Sequence edits to an antibody Fv modelled against a bacterial cobalamin adenosyltransferase

Target, cobalamin adenosyltransferase (residues unprefixed): MTKTVQQTTLHWEAALTVARGALLKGQELGIRVAVAVMDRGGNLLAFARDPGAPFHSAKIAEDKATTSAGFGLPTKQWWPVLEGMNSPGLLAGIAAVPRMVVFGGGVPVYVGQDCIAGVGVSGGSEEEDEICARAGLAAAGLTADPG

Starting Fv (heavy chain H: and light chain L:, each numbered sequentially): VH: EVQLQESGPSLVKPSQTLSLTCSVTGDSISSPHRSWIRKFPGNKLEYMGYITSIGLIFYHPSLKSRISITRDTSKNQHYLQLSSVTTEDTATYYCANYSINYWGEGTLVTVSA VL: DIVLTQSPATLSVTPGDSVSLSCRASQSIYEYLHWYQQKSHESPRLLIKYAKTLHSGIPSRFSGSGSGTDFTLSINSVETEDFGMYFCQQDLNVFQTFGGGTKLEIK

Predicted starting complex, target first:
């Protein structure tokens, strides 16, 4: 019986590079964002915030990062799937789950087939927030796509 | 590296159910996502739907009443079923990863009497 | 649905020519536009993600540009292996759509 596993996680220098890249993309787009990078366990690896970002954006960015790291999916994927389900209990209950975000702005980080982290951005539209997150990954030579 | 291969009958009669299997080879430690796409004669591509690594499913609304996407993680296989087919369902069917950055070889399914 | 219109439908060129292929979206899709190549009897191959990011292993003679509604795939000095079909695809949301394709053929 196997009793332990090895897990790859994101190095803190790469996480800081991601956060900085996302914030710089927000500046380019003319929006003020908070950026969080989380490992698969929901531990914060890096955080950066434009001082002009809304107060609530910090927690929302963390929750987007946590959600995407936990499920290995961009957070924008949740709502269309939930709308297609005939499960009133799930639909009503998912919003009450702590740290769960079902709208865009969070993306996973992949190395090969392994999701190793998540990036969350909040402060603009859902589309703009995701663009910032993906730009942050690109700055660090990382991808949100499984290999 | 993950490799994808579609399989199933190449000829299906109208009103029957089209059934295809997507087989996955290579390292499958992660729980992969899968998309299904078809290419009609005349080069029109249609995104049919996907299943996520955690079993959440999306179907294109135009197919929702006829389509079923399922998986068997123990066999590293994904399945597509399309019911009540017509000749308009004749196409090459592909499975792909979620982001569709790589595709299986594709399989031509002809619907005719 | 978001409609992607590719032009021209067919482009006939001599190897060594430089070409541009157009894809126009019916509404803004920001940078959520991707380009694929499909040669005869092959599966589609990803060339460009997010309008301008070259996919790993794709020759540098391919480049992408544009945002919003108007996008361009450029091939600098077409090579004989470049002939085939080219498709654009958008994934702004889960209702992904493809363009009708441009056939690049030898003159």
């Amino acid at each position: 019986m196997t009793k332990t596993v090895q897990q790859t996680t994101l190095h803190w220098e790469a996480a800081l590079t991601v956060a900085r890249g996302a914030l710089l993309k927000g500046q380019e787009l003319g929006i003020r964002v908070a950026v969080a990078v989380m490992d698969r366990g929901g531990n914060l690896l890096a955080f950066a915030r434009d001082p002009g970002a809304p107060f609530h954006s910090a927690k929302i960015a963390e929750d987007k990062a946590t959600t995407s790291a936990g499920f290995g999916l961009p957070t924008k994927q949740w709502w269309p799937v939930l709308e297609g389900m005939n499960s009133p209990g799930l639909l009503a209950g998912i919003a009450a789950v702590p740290r769960m975000v079902v709208f865009g702005g969070g993306v996973p980080v992949y190395v090969g087939q392994d999701c190793i982290a998540g990036v969350g951005v909040s402060g603009g539209s859902e589309e703009e927030d995701e663009i910032c997150a993906r730009a942050g990954l690109a700055a660090a030579g990382l991808t949100a796509d499984p290999g | 590296e993950v490799q994808l291969q579609e399989s199933g009958p190449s000829l299906v009669k109208p009103s029957q159910t089209l059934s295809l299997t997507c087989s996955v080879t290579g390292d499958s430690i992660s729980s992969p996502h899968r998309s299904w796409i078809r290419k009609f004669p005349g080069n029109k591509l249609e995104y049919m739907g996907y299943i996520t690594s955690i079993g959440l499913i999306f179907y294109h609304p135009s197919l929702k009443s006829r389509i079923s996407i399922t998986r068997d993680t123990s066999k590293n296989q994904h399945y597509l079923q399309l019911s009540s087919v017509t000749t308009e369902d004749t196409a090459t069917y592909y499975c792909a990863n979620y982001s569709i950055n790589y595709w299986g070889e594709g399989t031509l399914v002809t619907v005719s009497a | 649905d978001i409609v992607l219109t590719q032009s021209p439908a067919t482009l006939s060129v001599t190897p060594g020519d430089s070409v541009s292929l157009s894809c126009r979206a019916s509404q803004s899709i920001y940078e959520y536009l991707h380009w694929y190549q499909q040669k005869s009897h092959e599966s589609p191959r990803l060339l460009i993600k997010y309008a301008k990011t070259l996919h790993s292993g794709i020759p540098s003679r391919f480049s992408g540009s544009g945002s919003g509604t108007d996008f361009t795939l450029s091939i600098n000095s077409v090579e004989t292996e470049d002939f085939g079909m080219y498709f654009c695809q958008q994934d702004l949301n889960v209702f992904q759509t493809f363009g009708g394709g441009t056939k690049l053929e030898i003159k």

The structures and binding outcomes described here were all predicted by computation, and none was measured.

1. The first round changed H:Ile29 to Lys in CDR-H1 and L:Tyr32 to Phe in CDR-L1. H:Ile29 had no consistent target contact, while L:Tyr32 hydrogen-bonded to the Glu127 backbone and lay against Glu130 and Ile131. The pair was predicted to strengthen binding and became the reference. L:Phe32 lost the hydrogen bond but rested against all of these helical residues, H:Lys29 grazed Gln113, and H:Tyr98 gained contact with Pro74. The ring may have mattered more than its hydroxyl, although neither edit was tested alone.

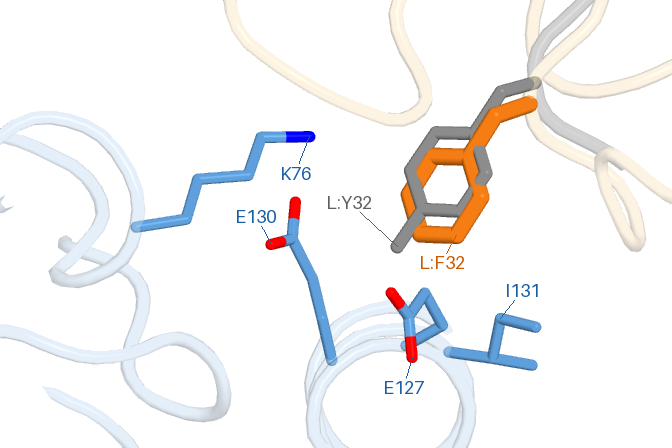
L:Tyr32 to Phe beside Glu127, Glu130 and Ile131, with the old side chain gray, the new one orange and target residues blue. Each close-up shows one of several predicted models, with close polar atoms joined by dashes; the text counts only contacts that most of the models share.

2. This round combined H:Lys29 to Arg, H:Ile54 to Glu, L:Tyr30 to Leu and L:Phe32 to Lys. H:Lys29 had grazed Gln113, and H:Ile54 in CDR-H2 had touched Phe71. Both CDR-L1 rings had covered Glu127 and Ile131, with L:Phe32 also reaching Glu130. Relative to the reference, the edits made the predicted interaction much weaker, and they were dropped. The complex could not be modelled reliably. Removing both rings from Ile131 was a plausible cause, but no single edit could be blamed.

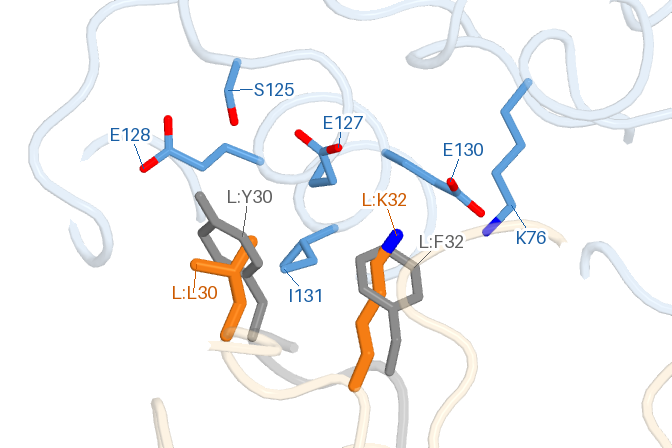
L:Phe32 to Lys and L:Tyr30 to Leu near Glu127, Glu128, Glu130 and Ile131.

3. H:Leu56 to Arg altered a CDR-H2 residue that sat against Trp78 and Val81. With this edit, predicted binding went down sharply, and leucine was retained. Arginine kept those neighbors and reached Met85, while H:Ser99 gained a hydrogen bond to Asp145. The added contacts did not explain the loss, but holding a charged group against a nonpolar patch may have been costly.

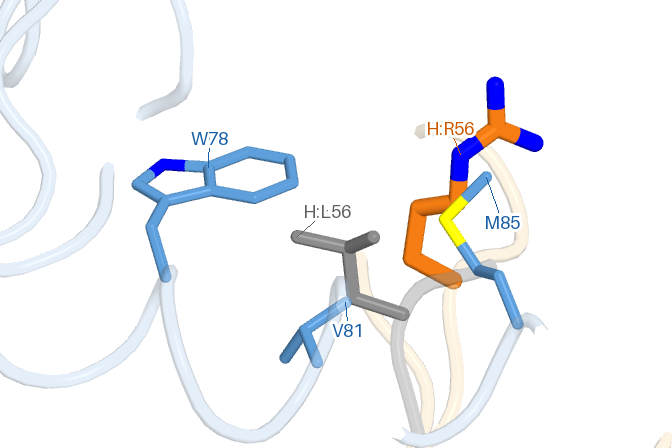
H:Leu56 to Arg beside Trp78, Val81 and Met85.

4. H:Tyr98 to Thr replaced a CDR-H3 ring that touched Leu73, Pro74 and Gln77. The edit left predicted binding essentially unchanged and was not kept. Threonine made no lasting contact, and both the H:Tyr50 hydrogen bond to Gln77 and the H:Phe58 contact with Pro80 disappeared. New contacts from H:His33 to Pro146 and from H:Ile54 to Leu73 may have compensated.

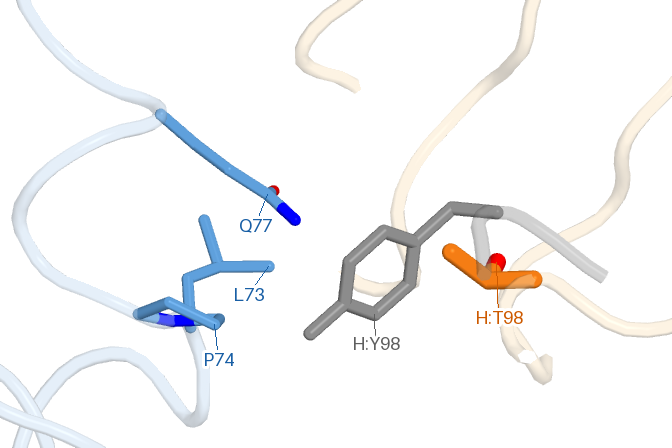
H:Tyr98 to Thr near Leu73, Pro74 and Gln77.

5. H:Ser30 to Thr added a methyl group to a CDR-H1 residue that only brushed Gln113. The modelled interaction was neither stronger nor weaker than that of the reference, which stayed in place. Threonine remained just as peripheral, so its methyl probably found little surface to cover.

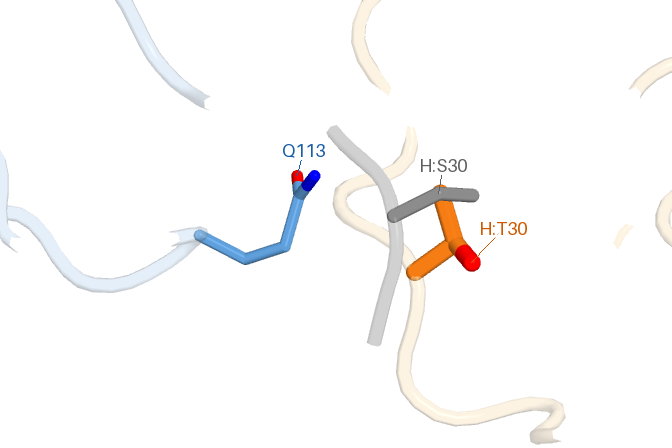
H:Ser30 to Thr near Gln113.

6. H:Asn101 to Ser in CDR-H3 was paired with L:Phe32 to Trp. The asparagine had marginal contact with Asp145, and the phenylalanine lay over Glu127, Glu130 and Ile131. When both edits were applied, predicted binding fell steeply, and they were discarded. No dependable binding geometry emerged. The larger indole may have fitted poorly against the helix, though an effect of H:Ser101 could not be excluded.

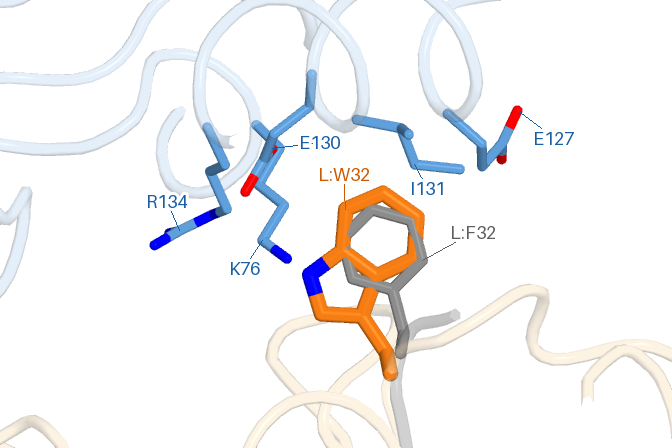
L:Phe32 to Trp near Glu127, Glu130, Ile131 and Arg134.

7. L:Leu92 to Lys changed a CDR-L3 residue that rested against Glu127. The edit strengthened predicted binding and entered the reference. Lysine preserved that contact, formed a salt bridge with Glu127 and hydrogen-bonded through its backbone to Lys76. It probably suited the site because its aliphatic stem could stand in for leucine while its amine paired with the carboxylate.

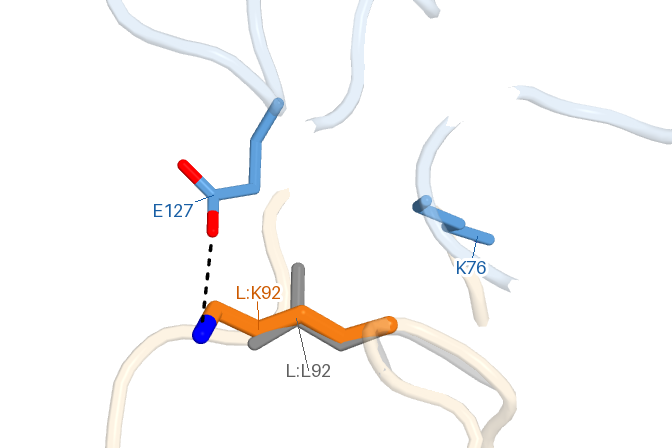
L:Leu92 to Lys beside Lys76 and Glu127.

8. This round combined H:Tyr50 to His, H:Leu56 to Tyr, L:Tyr30 to Leu and L:Lys92 to Tyr. In CDR-H2, H:Tyr50 had touched Val81, and H:Leu56 had touched Trp78, Val81 and Met85. L:Tyr30 had covered Glu127 and Ile131, while L:Lys92 had bonded to Glu127 and Lys76. Relative to the reference, the set made the computed interaction weaker, and it was rejected. H:His50 only skimmed Gln77, H:Tyr56 traded Trp78 for Gly84, and L:Leu30 traded Ile131 for Glu128. L:Tyr92 still touched Glu127 but lost the salt bridge and the hydrogen bond. These losses, which could not be weighed separately, apparently outweighed gains such as a hydrogen bond from H:Ser53 to the Phe71 backbone.

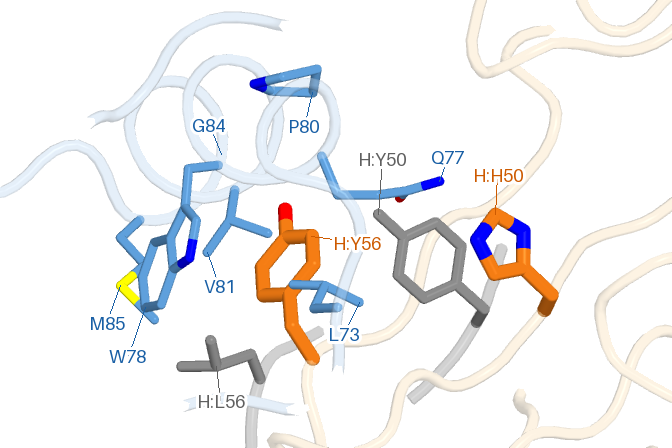
H:Leu56 to Tyr and H:Tyr50 to His near Gln77, Trp78, Val81, Gly84 and Met85.

9. H:Thr52 to Val exchanged a hydroxyl for a methyl at a CDR-H2 position adjoining Leu73. With this edit, predicted binding stayed flat, and threonine was retained. Valine made the same contact, suggesting that the small branched shape mattered more than polarity.

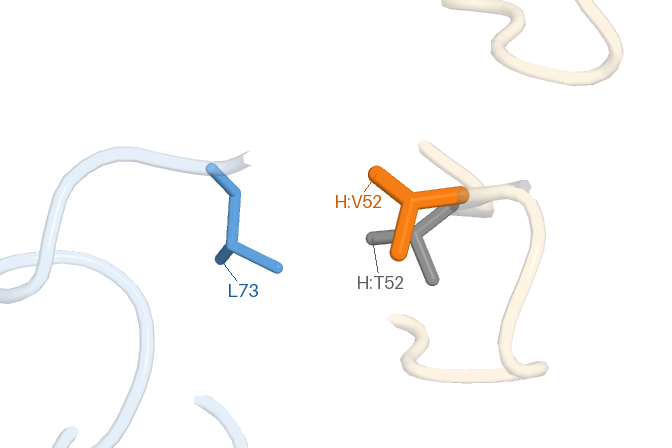
H:Thr52 to Val beside Leu73.

10. H:Ile54 to Asn replaced a side chain that lay against Phe71 and Trp78. The edit was predicted to strengthen binding and was carried forward. Asparagine kept only a glancing contact with Phe71, and contacts elsewhere with Leu73, Pro74 and Met85 were lost. In CDR-H1, however, H:Ser31 hydrogen-bonded to the Gly147 backbone, H:Pro32 met Gln113 and H:His33 moved to Pro146. The benefit was probably indirect, with the heavy chain settling toward the target's C-terminal tail.

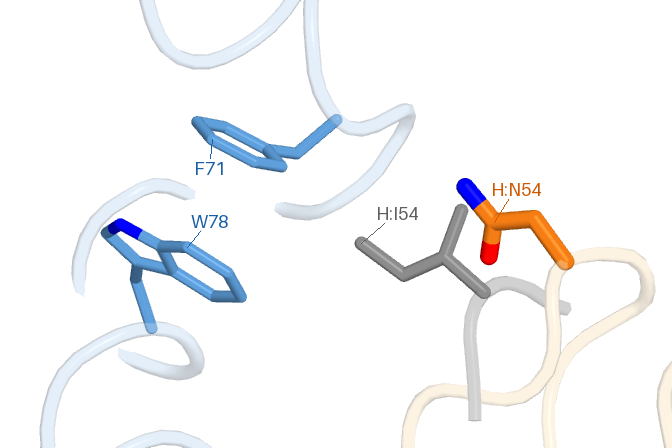
H:Ile54 to Asn near Phe71 and Trp78.

11. H:Phe58 to Tyr added a hydroxyl to a CDR-H2 ring resting on Pro80. The predicted interaction was about as strong as that of the reference, and the edit was set aside. Tyrosine kept the proline contact, which either ring could presumably supply. The H:Ser31 hydrogen bond to Gly147 and contacts elsewhere with Gln77 and Glu128 lapsed without evident cost.

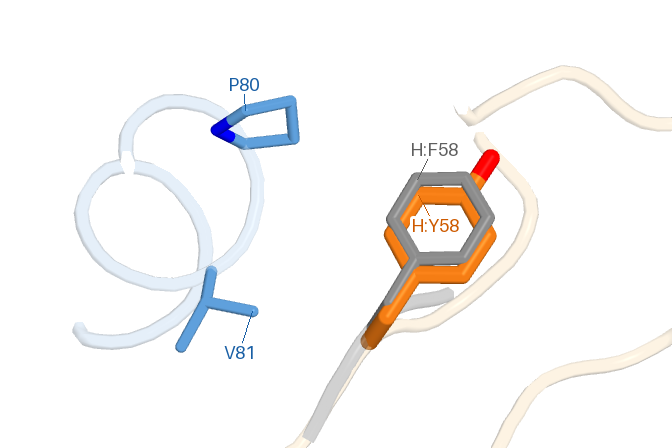
H:Phe58 to Tyr beside Pro80 and Val81.

12. H:Ser99 to Lys lengthened a CDR-H3 residue that lightly touched Asp145. When the edit was applied, predicted binding went down, so serine stayed. Lysine lay against Asp145 but brought its charge close to Arg134, and H:Ser31 lost its hydrogen bond to Gly147. Repulsion from the arginine likely outweighed any attraction to the aspartate.

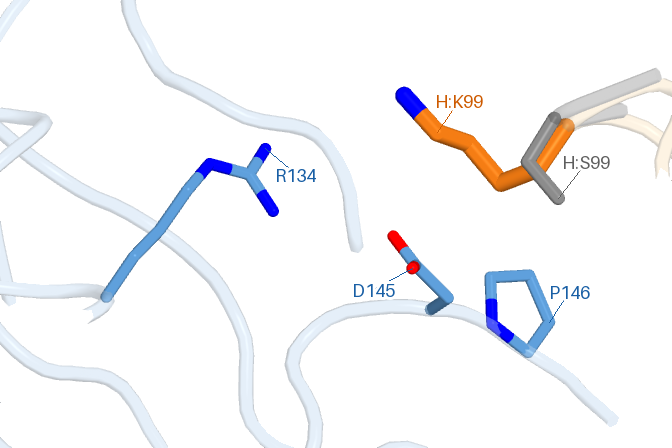
H:Ser99 to Lys near Arg134, Asp145 and Pro146.

13. This round combined H:Ser30 to Thr, H:Pro32 to Gly, H:Phe58 to Tyr and L:Val94 to Ala. H:Ser30 had brushed Gln113, H:Pro32 had leaned on it, H:Phe58 had covered Pro80, and L:Val94 in CDR-L3 had touched Gln77 and Pro80. Together the edits strengthened predicted binding, and all joined the reference. H:Gly32 made no persistent contact, but the H:Thr30 backbone hydrogen-bonded to Gln113. H:Ser31 also met Gln113 and formed a main-chain hydrogen bond with Gly147. H:Tyr58 and L:Ala94 stayed on Pro80, while L:Ala94 and H:Tyr50 no longer lay against Gln77. Glycine may have freed CDR-H1 to fit more closely. The edits at H:30 and H:58 had been neutral alone, but the gain could not be assigned to any one change.

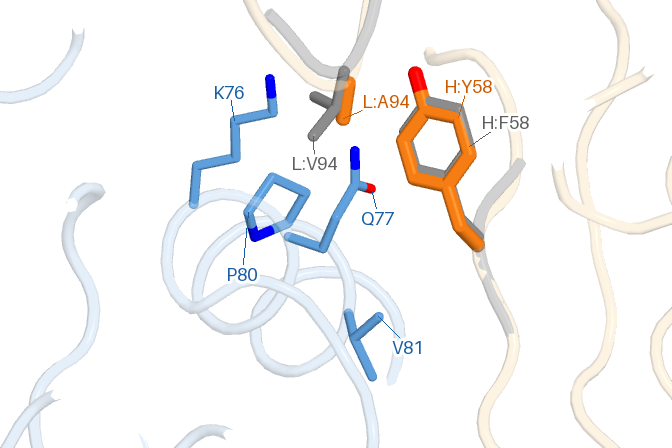
L:Val94 to Ala and H:Phe58 to Tyr near Gln77, Pro80 and Val81.

14. L:Phe32 to His changed the ring covering Glu127, Glu130 and Ile131. Relative to the reference, the edit made the predicted interaction weaker, and phenylalanine was kept. Histidine still touched Glu130 and Ile131 and hydrogen-bonded to the Glu127 backbone. L:Glu31 gained a salt bridge with Lys25, while L:Lys92 lost its hydrogen bond to Lys76. The new polar contacts apparently did not make up for that loss and for a smaller, less hydrophobic ring.

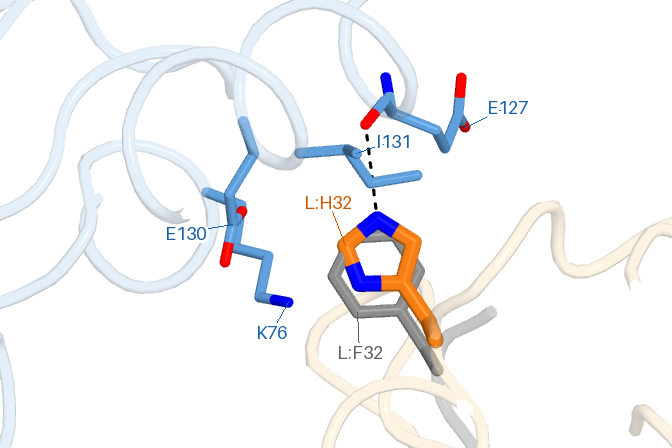
L:Phe32 to His beside Glu127, Glu130 and Ile131.

The best design came from round 13 and was predicted, with a confidently modelled interface, to bind far better than the starting Fv. It carried H:Lys29, H:Thr30, H:Gly32, H:Asn54, H:Tyr58, L:Phe32, L:Lys92 and L:Ala94.

Final Fv: VH: EVQLQESGPSLVKPSQTLSLTCSVTGDSKTSGHRSWIRKFPGNKLEYMGYITSNGLIYYHPSLKSRISITRDTSKNQHYLQLSSVTTEDTATYYCANYSINYWGEGTLVTVSA VL: DIVLTQSPATLSVTPGDSVSLSCRASQSIYEFLHWYQQKSHESPRLLIKYAKTLHSGIPSRFSGSGSGTDFTLSINSVETEDFGMYFCQQDKNAFQTFGGGTKLEIK

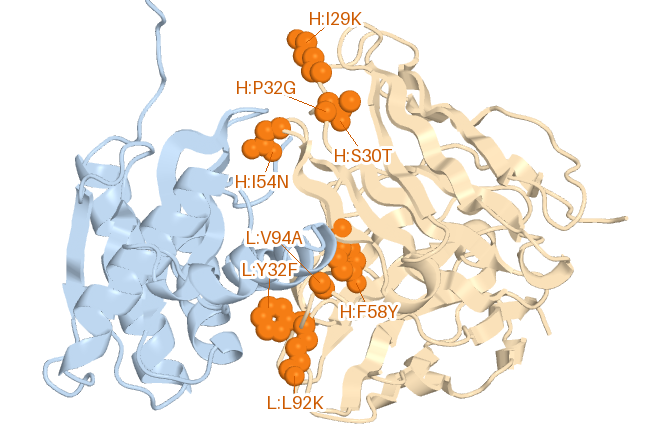
The final complex, with the target pale blue, the binder pale orange and side chains that differ from the start as orange spheres.

Along the helix from Glu127 to Arg134, the predictions favored phenylalanine at L:32 over Ile131 and lysine at L:92 paired with Glu127. L:Tyr30 also covered Ile131, L:Tyr50 hydrogen-bonded to Arg134, and the backbones of L:Asp91 and L:Lys92 engaged Lys76. On the nonpolar surface of Phe71, Leu73, Trp78, Pro80 and Val81, they favored leucine at H:56, supported by H:Tyr50, a small branched residue at H:52 and either phenylalanine or tyrosine at H:58. At H:54, asparagine was preferred to isoleucine despite making less contact. Gln113 and the tail from Asp145 to Gly147 were served by hydrogen bonds from the CDR-H1 backbone and from the small polar side chains of H:Ser31 and H:Ser99.

The predictions argued against arginine at H:56, lysine at H:99 near Arg134 and histidine at L:32. Lysine or tryptophan at L:32 and leucine at L:30 were also disfavored, though they were seen only alongside other edits.